The target is an Fe-S metabolism associated domain-containing protein.

Target sequence: MNPVLPEQAQEALDAFGHTASWEQRARLLLQWGERLAPLAEHERQEEHRVHGCESLVWLLGEQRDGHWRFRADSDARLIRGLLAVLLARVDGIETRELARLDLNDWFTCLGLSRQLSPSRSNGLNAVLQRMRELAGQTAG

Starting binder sequence: GLEEEMSRFLRAFFEAYDEREEAIARLREEGDEAAERERERLRRELLEAEDRLEEMLGWYEEQQQ

Folding the sequences together gives this model.
Amino acid sequence: MNPVLPEQAQEALDAFGHTASWEQRARLLLQWGERLAPLAEHERQEEHRVHGCESLVWLLGEQRDGHWRFRADSDARLIRGLLAVLLARVDGIETRELARLDLNDWFTCLGLSRQLSPSRSNGLNAVLQRMRELAGQTAG
Amino acid sequence: GLEEEMSRFLRAFFEAYDEREEAIARLREEGDEAAERERERLRRELLEAEDRLEEMLGWYEEQQQ
Repeated sequence: MNPVLPEQAQEALDAFGHTASWEQRARLLLQWGERLAPLAEHERQEEHRVHGCESLVWLLGEQRDGHWRFRADSDARLIRGLLAVLLARVDGIETRELARLDLNDWFTCLGLSRQLSPSRSNGLNAVLQRMRELAGQTAG
Repeated sequence: GLEEEMSRFLRAFFEAYDEREEAIARLREEGDEAAERERERLRRELLEAEDRLEEMLGWYEEQQQ
């Protein structure tokens, strides 16, 4: 059974799927980051920090009607773009689907896999693991 | 042309950006105060590079008008 993609994920597929060049994808990625709602100053605290990222990254999550919603922020515009793309994929996600999510597959679908350095890939995986912890997969 | 030059600029930008990110990651493993100061310096350079990227992209979009 193919998973039902969130509305924002389908929007990302459509937008990135219409890009014809590396340059267009880079510009689109930065534009997506500009749409990421910044966290309030009191939310950018150590307890929300995602460790394992080279830039400053914060992550919050909440459950709504049986589905998870996350909010994230970063001081780096490129990272805000990557976070926005990740959040689009996981908006409203169920815990079981989040546990099975393949980050590399998602970014490959968008044509962004080559724009991920080893450091940025590791950082995004740290964000995903923190999401999983927040969704109830915390070490007991 | 212009599109080819922009593509070369973006490739160079991301390559330099990646190199700085990797340096920051290595310095994090060292853990002393000198390493932390250098990590902060490199982080500032990344943010400044992003400002220049936005300026270049804005200029490029104006040339496409």

All structures and binding outcomes described here come from computation, and none has been measured.

## Mutant 1: E50K

Binder E50, in the second helix, lies against target A76 and R77 and hydrogen-bonds to the backbone of R77 and L78. Replacing it with lysine is strongly disfavored by the calculation. The mutant has no reliably predicted binding mode, probably because lysine cannot accept hydrogen bonds from backbone amides and brings a positive charge close to target R77.

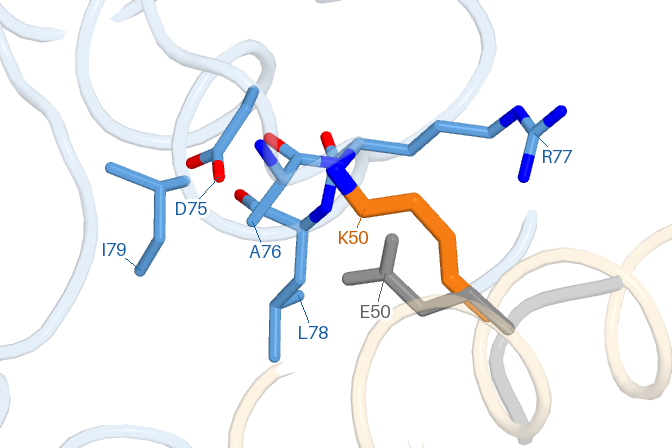
E50K overlaid on the earlier pose near target D75 to I79, with the old side chain gray, the new one orange and target residues blue. Each close-up shows one of several predicted models, with close polar atoms joined by dashes; only those that persist from model to model count as bonds in the text.

## Mutant 2: L10A

In the binder's first helix, L10 rests on target W22 and E23. Shortening it to alanine is predicted to destabilize the complex, and the binder's placement becomes uncertain. A methyl group is presumably too small to cover the tryptophan ring as leucine does.

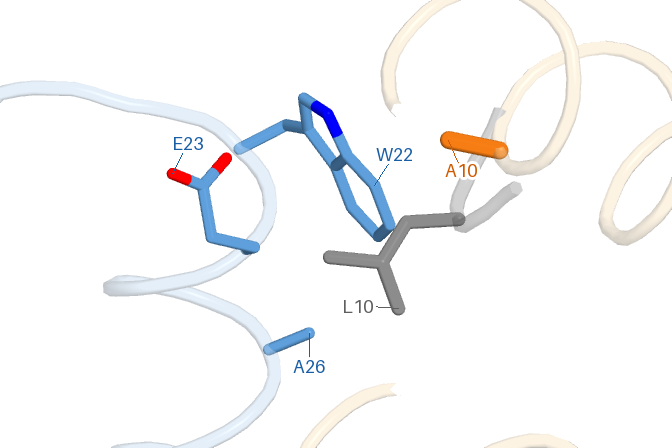
L10A beside target W22, E23 and A26.

## Mutant 3: E50R

Arginine now replaces the binder glutamate that bonds to the backbone of target R77 and L78. The calculation heavily disfavors it and yields no dependable pose. Like lysine, arginine is a positively charged hydrogen-bond donor, whereas this loop appears to need an acceptor.

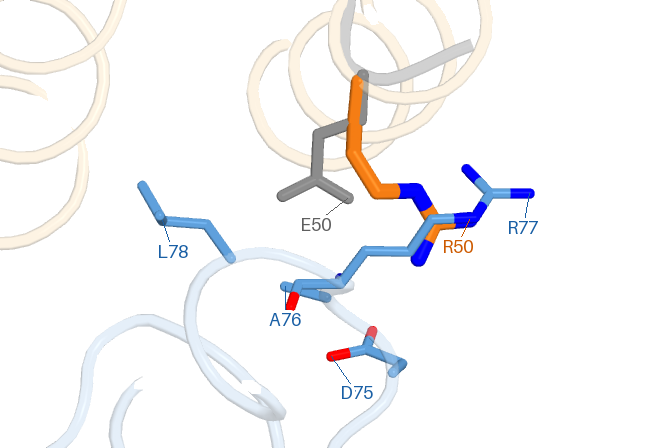
E50R overlaid on the earlier pose near target D75 to L78.

## Mutant 4: Y60R

Binder Y60, late in the second helix, makes no consistent contact with the target. Arginine here is predicted to destabilize the complex. The mutant cannot be positioned with confidence, and the contacts offer no explanation.

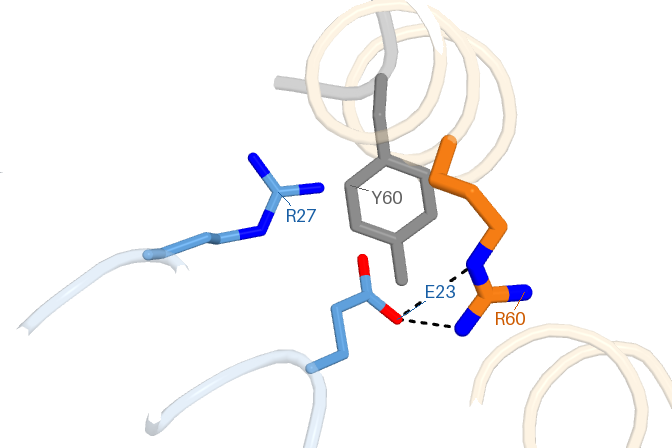
Y60R with target E23 and R27.

## Mutant 5: E50L

This substitution puts a neutral, hydrophobic side chain where binder E50 meets target A76, R77 and L78. A large destabilization is predicted, again without a trustworthy pose. Because leucine adds no positive charge, repulsion alone cannot account for the results at this position. The likelier common cause is loss of the carboxylate and its hydrogen bonds to the target backbone.

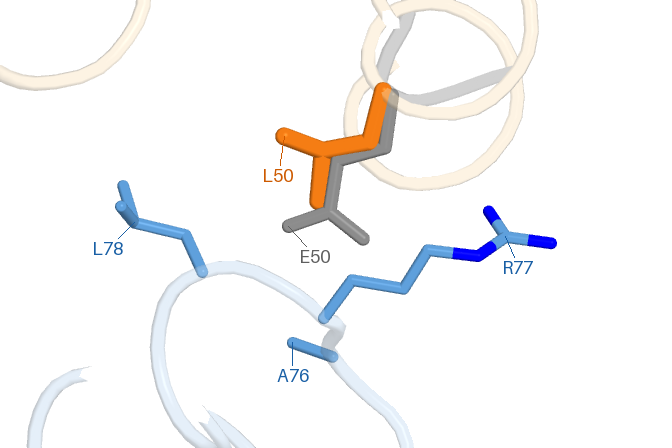
E50L overlaid on the earlier pose near target A76, R77 and L78.

## Mutant 6: F14L

Binder F14, one helical turn from L10, contacts target W22, A26 and L78. Leucine in its place is disfavored by the calculation, which leaves the arrangement of the chains unresolved. Hydrophobicity alone seems insufficient, and the broader aromatic ring may be needed to span this patch.

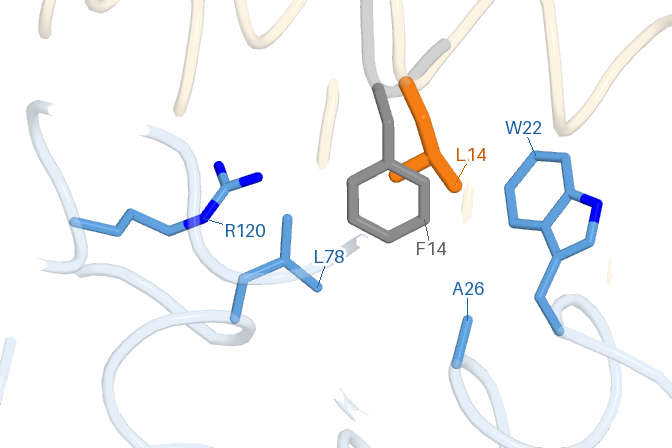
F14L among target W22, A26, L78 and R120.

## Mutant 7: R43N

Binder R43, in the second helix, only grazes target E54. Its exchange for asparagine is predicted to destabilize the complex, and no clear binding mode emerges. So slight a contact explains little, although arginine may offer a longer-range attraction to the acidic residues nearby.

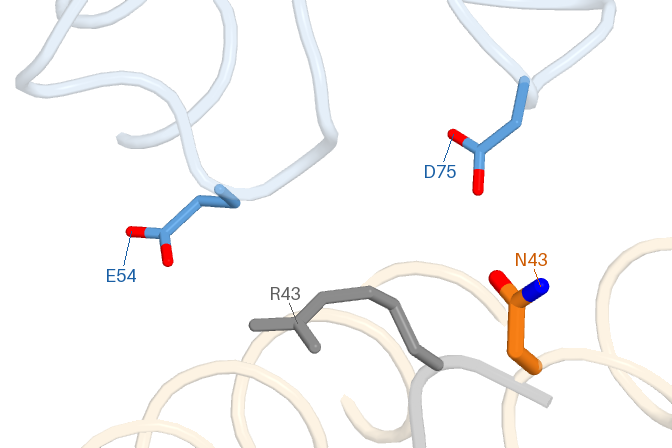
R43N with target E54 and D75.

## Mutant 8: Y60K

Lysine is next to replace binder Y60, which has no lasting partner on the target. The calculation disfavors this mutant and cannot settle on its placement. Both basic replacements might be repelled by target R27, or the tyrosine might support the binder's own structure, but the contacts establish neither.

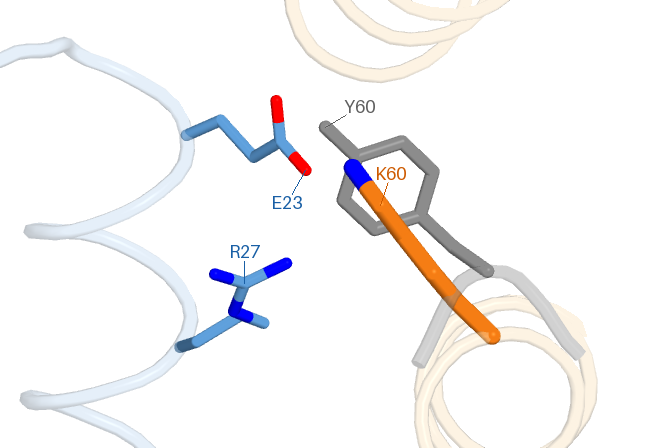
Y60K overlaid on the earlier pose near target E23 and R27.

## Mutant 9: L57Y

Binder L57, in the second helix, leans on target R27. Tyrosine at this position is predicted to stabilize the complex substantially, and the mutant becomes the working design.

Y57 keeps the contact with R27, and an aromatic ring could suit the arginine's flat guanidinium group. Elsewhere, binder R11 gains a salt bridge to target E23 and binder L47 reaches target D75. Binder L53 loses touch with target L30, and binder E54 loses its salt bridge to target R77. The benefit may therefore reflect a wider adjustment of the interface as much as the ring itself.

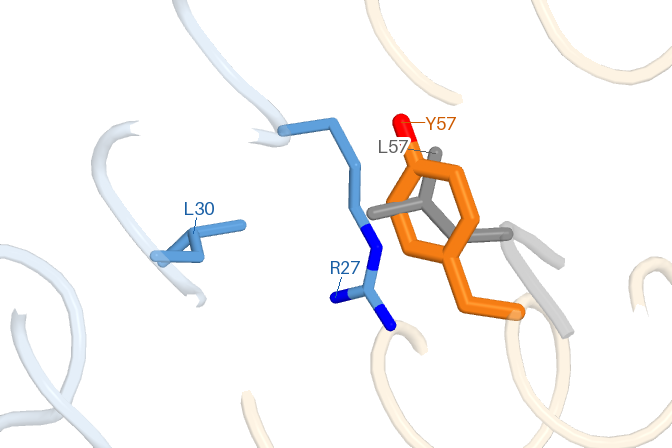
L57Y beside target R27 and L30.

## Mutant 10: R43V

In the working design, binder R43 brushes target E54 and D75. Valine here is disfavored by the calculation. It retains only a marginal contact with target E54. Valine and asparagine are both shorter than arginine, uncharged and less suited to a helix, and any of these properties could contribute.

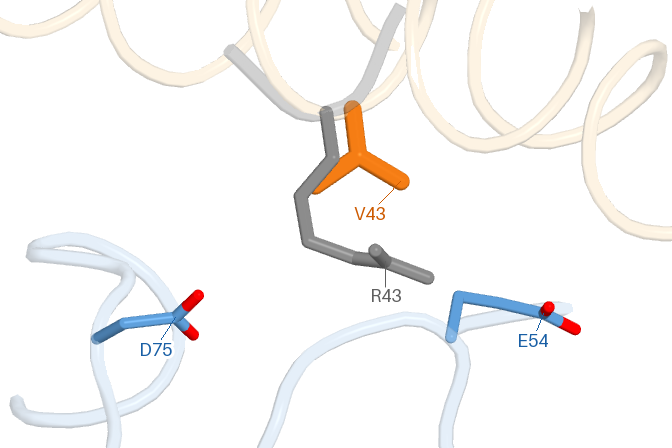
R43V with target E54 and D75.

## Mutant 11: E3R

Binder E3 sits near the start of the first helix and has no persistent target contact. The charge reversal is favored by the calculation, so it joins L57Y in the working design. R3 likewise stays clear of the target, leaving the gain unexplained by contacts. An effect on the acidic binder's overall charge is one possibility.

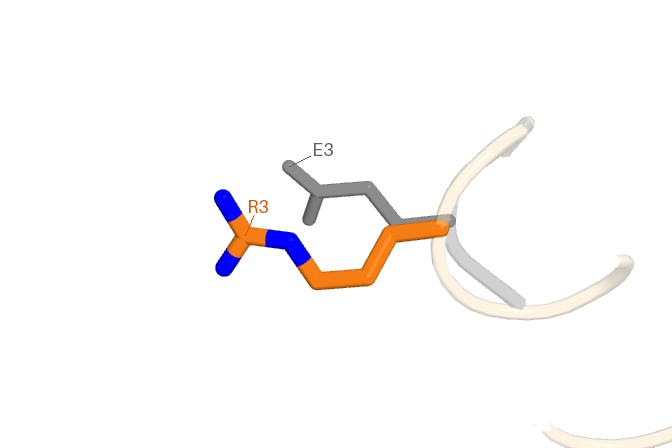
E3R, with no target residue close enough to be drawn.

## Mutant 12: E50R

Arginine is tried again at binder position 50, where the glutamate still bonds to the backbone of target R77 and L78. It is predicted to destabilize the complex severely, with no credible pose. The substitutions adopted so far evidently do not make up for the missing carboxylate.

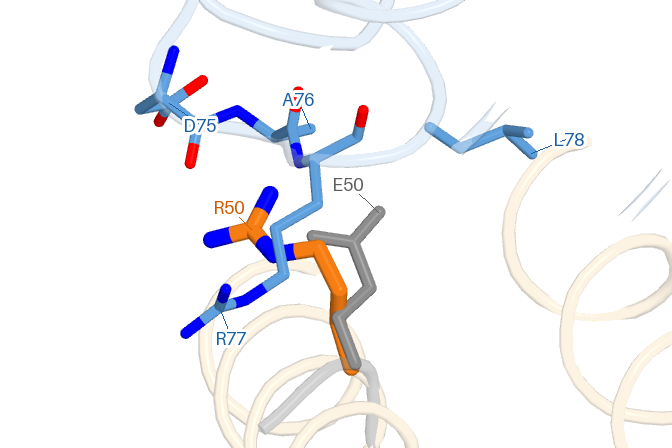
E50R overlaid on the working design's pose near target D75 to L78.

## Mutant 13: L47R

Binder L47, one turn before E50, lies against target D75 and A76. The calculation favors arginine here, and the working design now carries E3R, L47R and L57Y.

R47 stays against D75 and forms a salt bridge with it, plausibly a better match for an acidic residue than leucine provides. Binder S7 also gains a hydrogen bond to target W22, and binder R28 meets target G52. Offsetting these, binder R43 approaches the similarly charged target R49, binder R11 loses its salt bridge to target E23, and binder F14 parts from target A26.

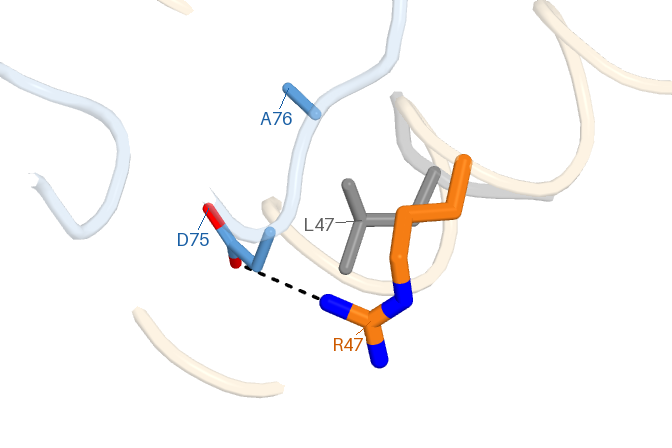
L47R beside target D75 and A76.

## Mutant 14: Y57L

Binder Y57 now contacts target R27 and L30 and hydrogen-bonds to the backbone of E23 and R27. Restoring leucine leaves the predicted stability essentially unchanged, and the working design keeps its tyrosine.

L57 rests on target E23, A26 and R27. Binder S7 loses its hydrogen bonds to target W22 and E23, and binder E54 its salt bridge to target R27. In exchange, binder F13 reaches target L78, while binder R47 and E50 make new polar contacts with target R77. These changes may roughly cancel, suggesting that tyrosine's earlier advantage depends on the surrounding sequence.

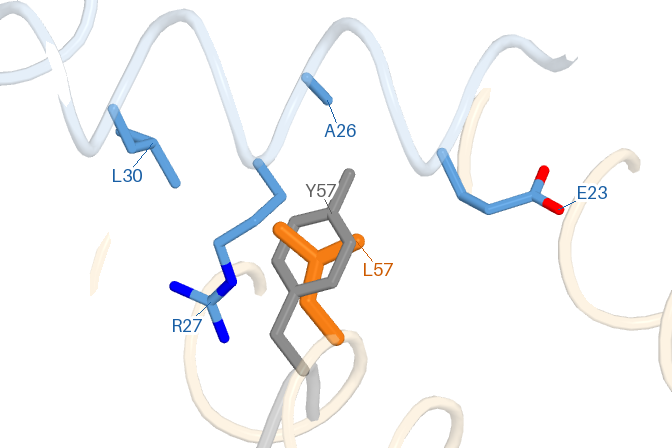
Y57L among target E23, A26, R27 and L30.

## Mutant 15: E61I

Near the end of the second helix, binder E61 forms a salt bridge with target R27. Isoleucine in its place is strongly disfavored by the calculation. I61 still touches R27 but cannot pair with its charge, and binder E54 loses its own salt bridge to that arginine. Binder F14 regains target A26, which apparently compensates little for the lost acidic partners.

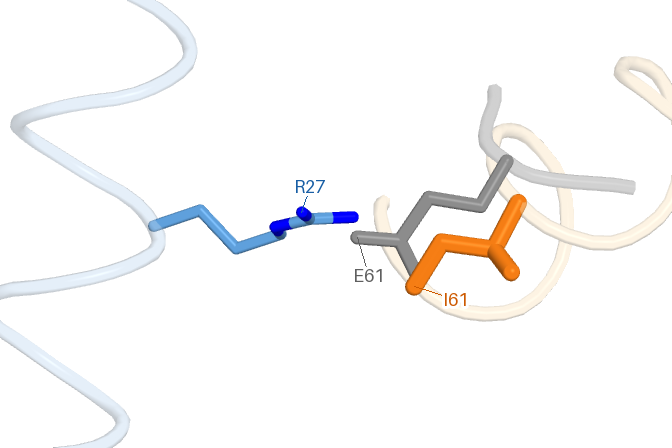
E61I beside target R27.

## Mutant 16: E21W

Binder E21, in the first helix, contacts target E54, S119 and R120 and forms a salt bridge with R120. Tryptophan here is predicted to destabilize the complex greatly. W21 lies against target E54 and S55, having given up S119 and R120. Binder F14 again reaches target A26, while binder R43 moves away from target R49 and L56. The likely cost is the lost charge pair, perhaps compounded by a bulky ring in a polar site.

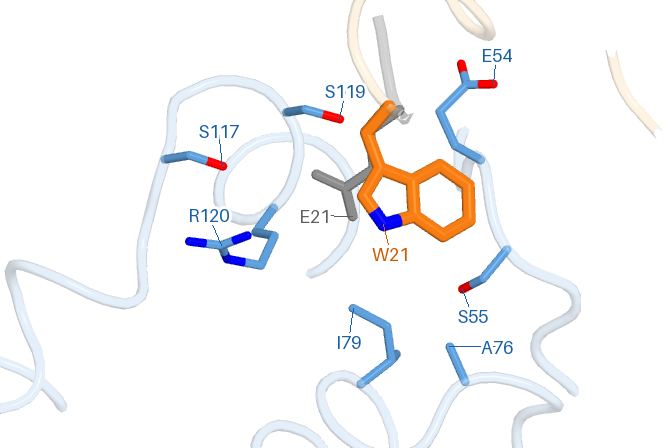
E21W among target E54, S55, A76, I79, S117, S119 and R120.

## What the predictions favor

The best design overall carries E3R, L47R and L57Y. It has a confidently modelled interface and is strongly favored over the starting binder by the calculation.

Final binder sequence: GLREEMSRFLRAFFEAYDEREEAIARLREEGDEAAERERERLRRELREAEDRLEEMYGWYEEQQQ

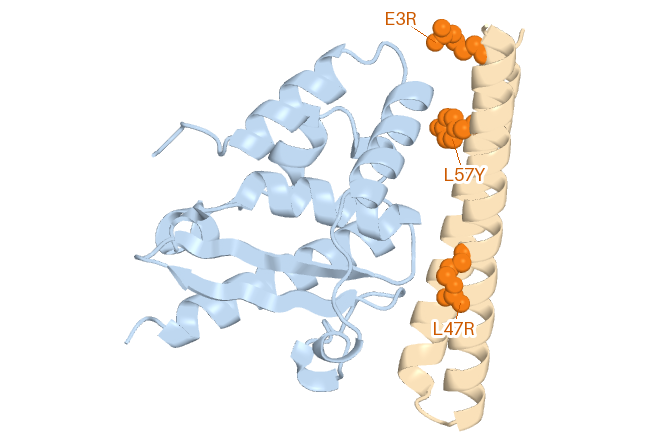
The final complex, with the target pale blue, the binder pale orange and the substituted side chains as orange spheres.

The predictions favor a hydrophobic patch surrounded by matched charges. Binder L10 and F14 cover target W22, with F14 and Y17 reaching target L78, and smaller side chains at 10 or 14 are disfavored. Glutamate is preferred at binder position 50 for the backbone of target R77 and L78, at 21 for target R120, and at 61 for target R27. Binder D18, D51 and E54 also pair with these arginines, though they were not varied.

Arginine is favored at binder position 47, opposite target D75, and for less clear reasons at 43 and 3. Position 57, against target R27, accommodates either tyrosine or leucine in the final sequence. The calculation argues against basic residues at binder position 60 and, most strongly, against exchanging the glutamates at 21, 50 and 61 for hydrophobic side chains or reversing the charge at 50.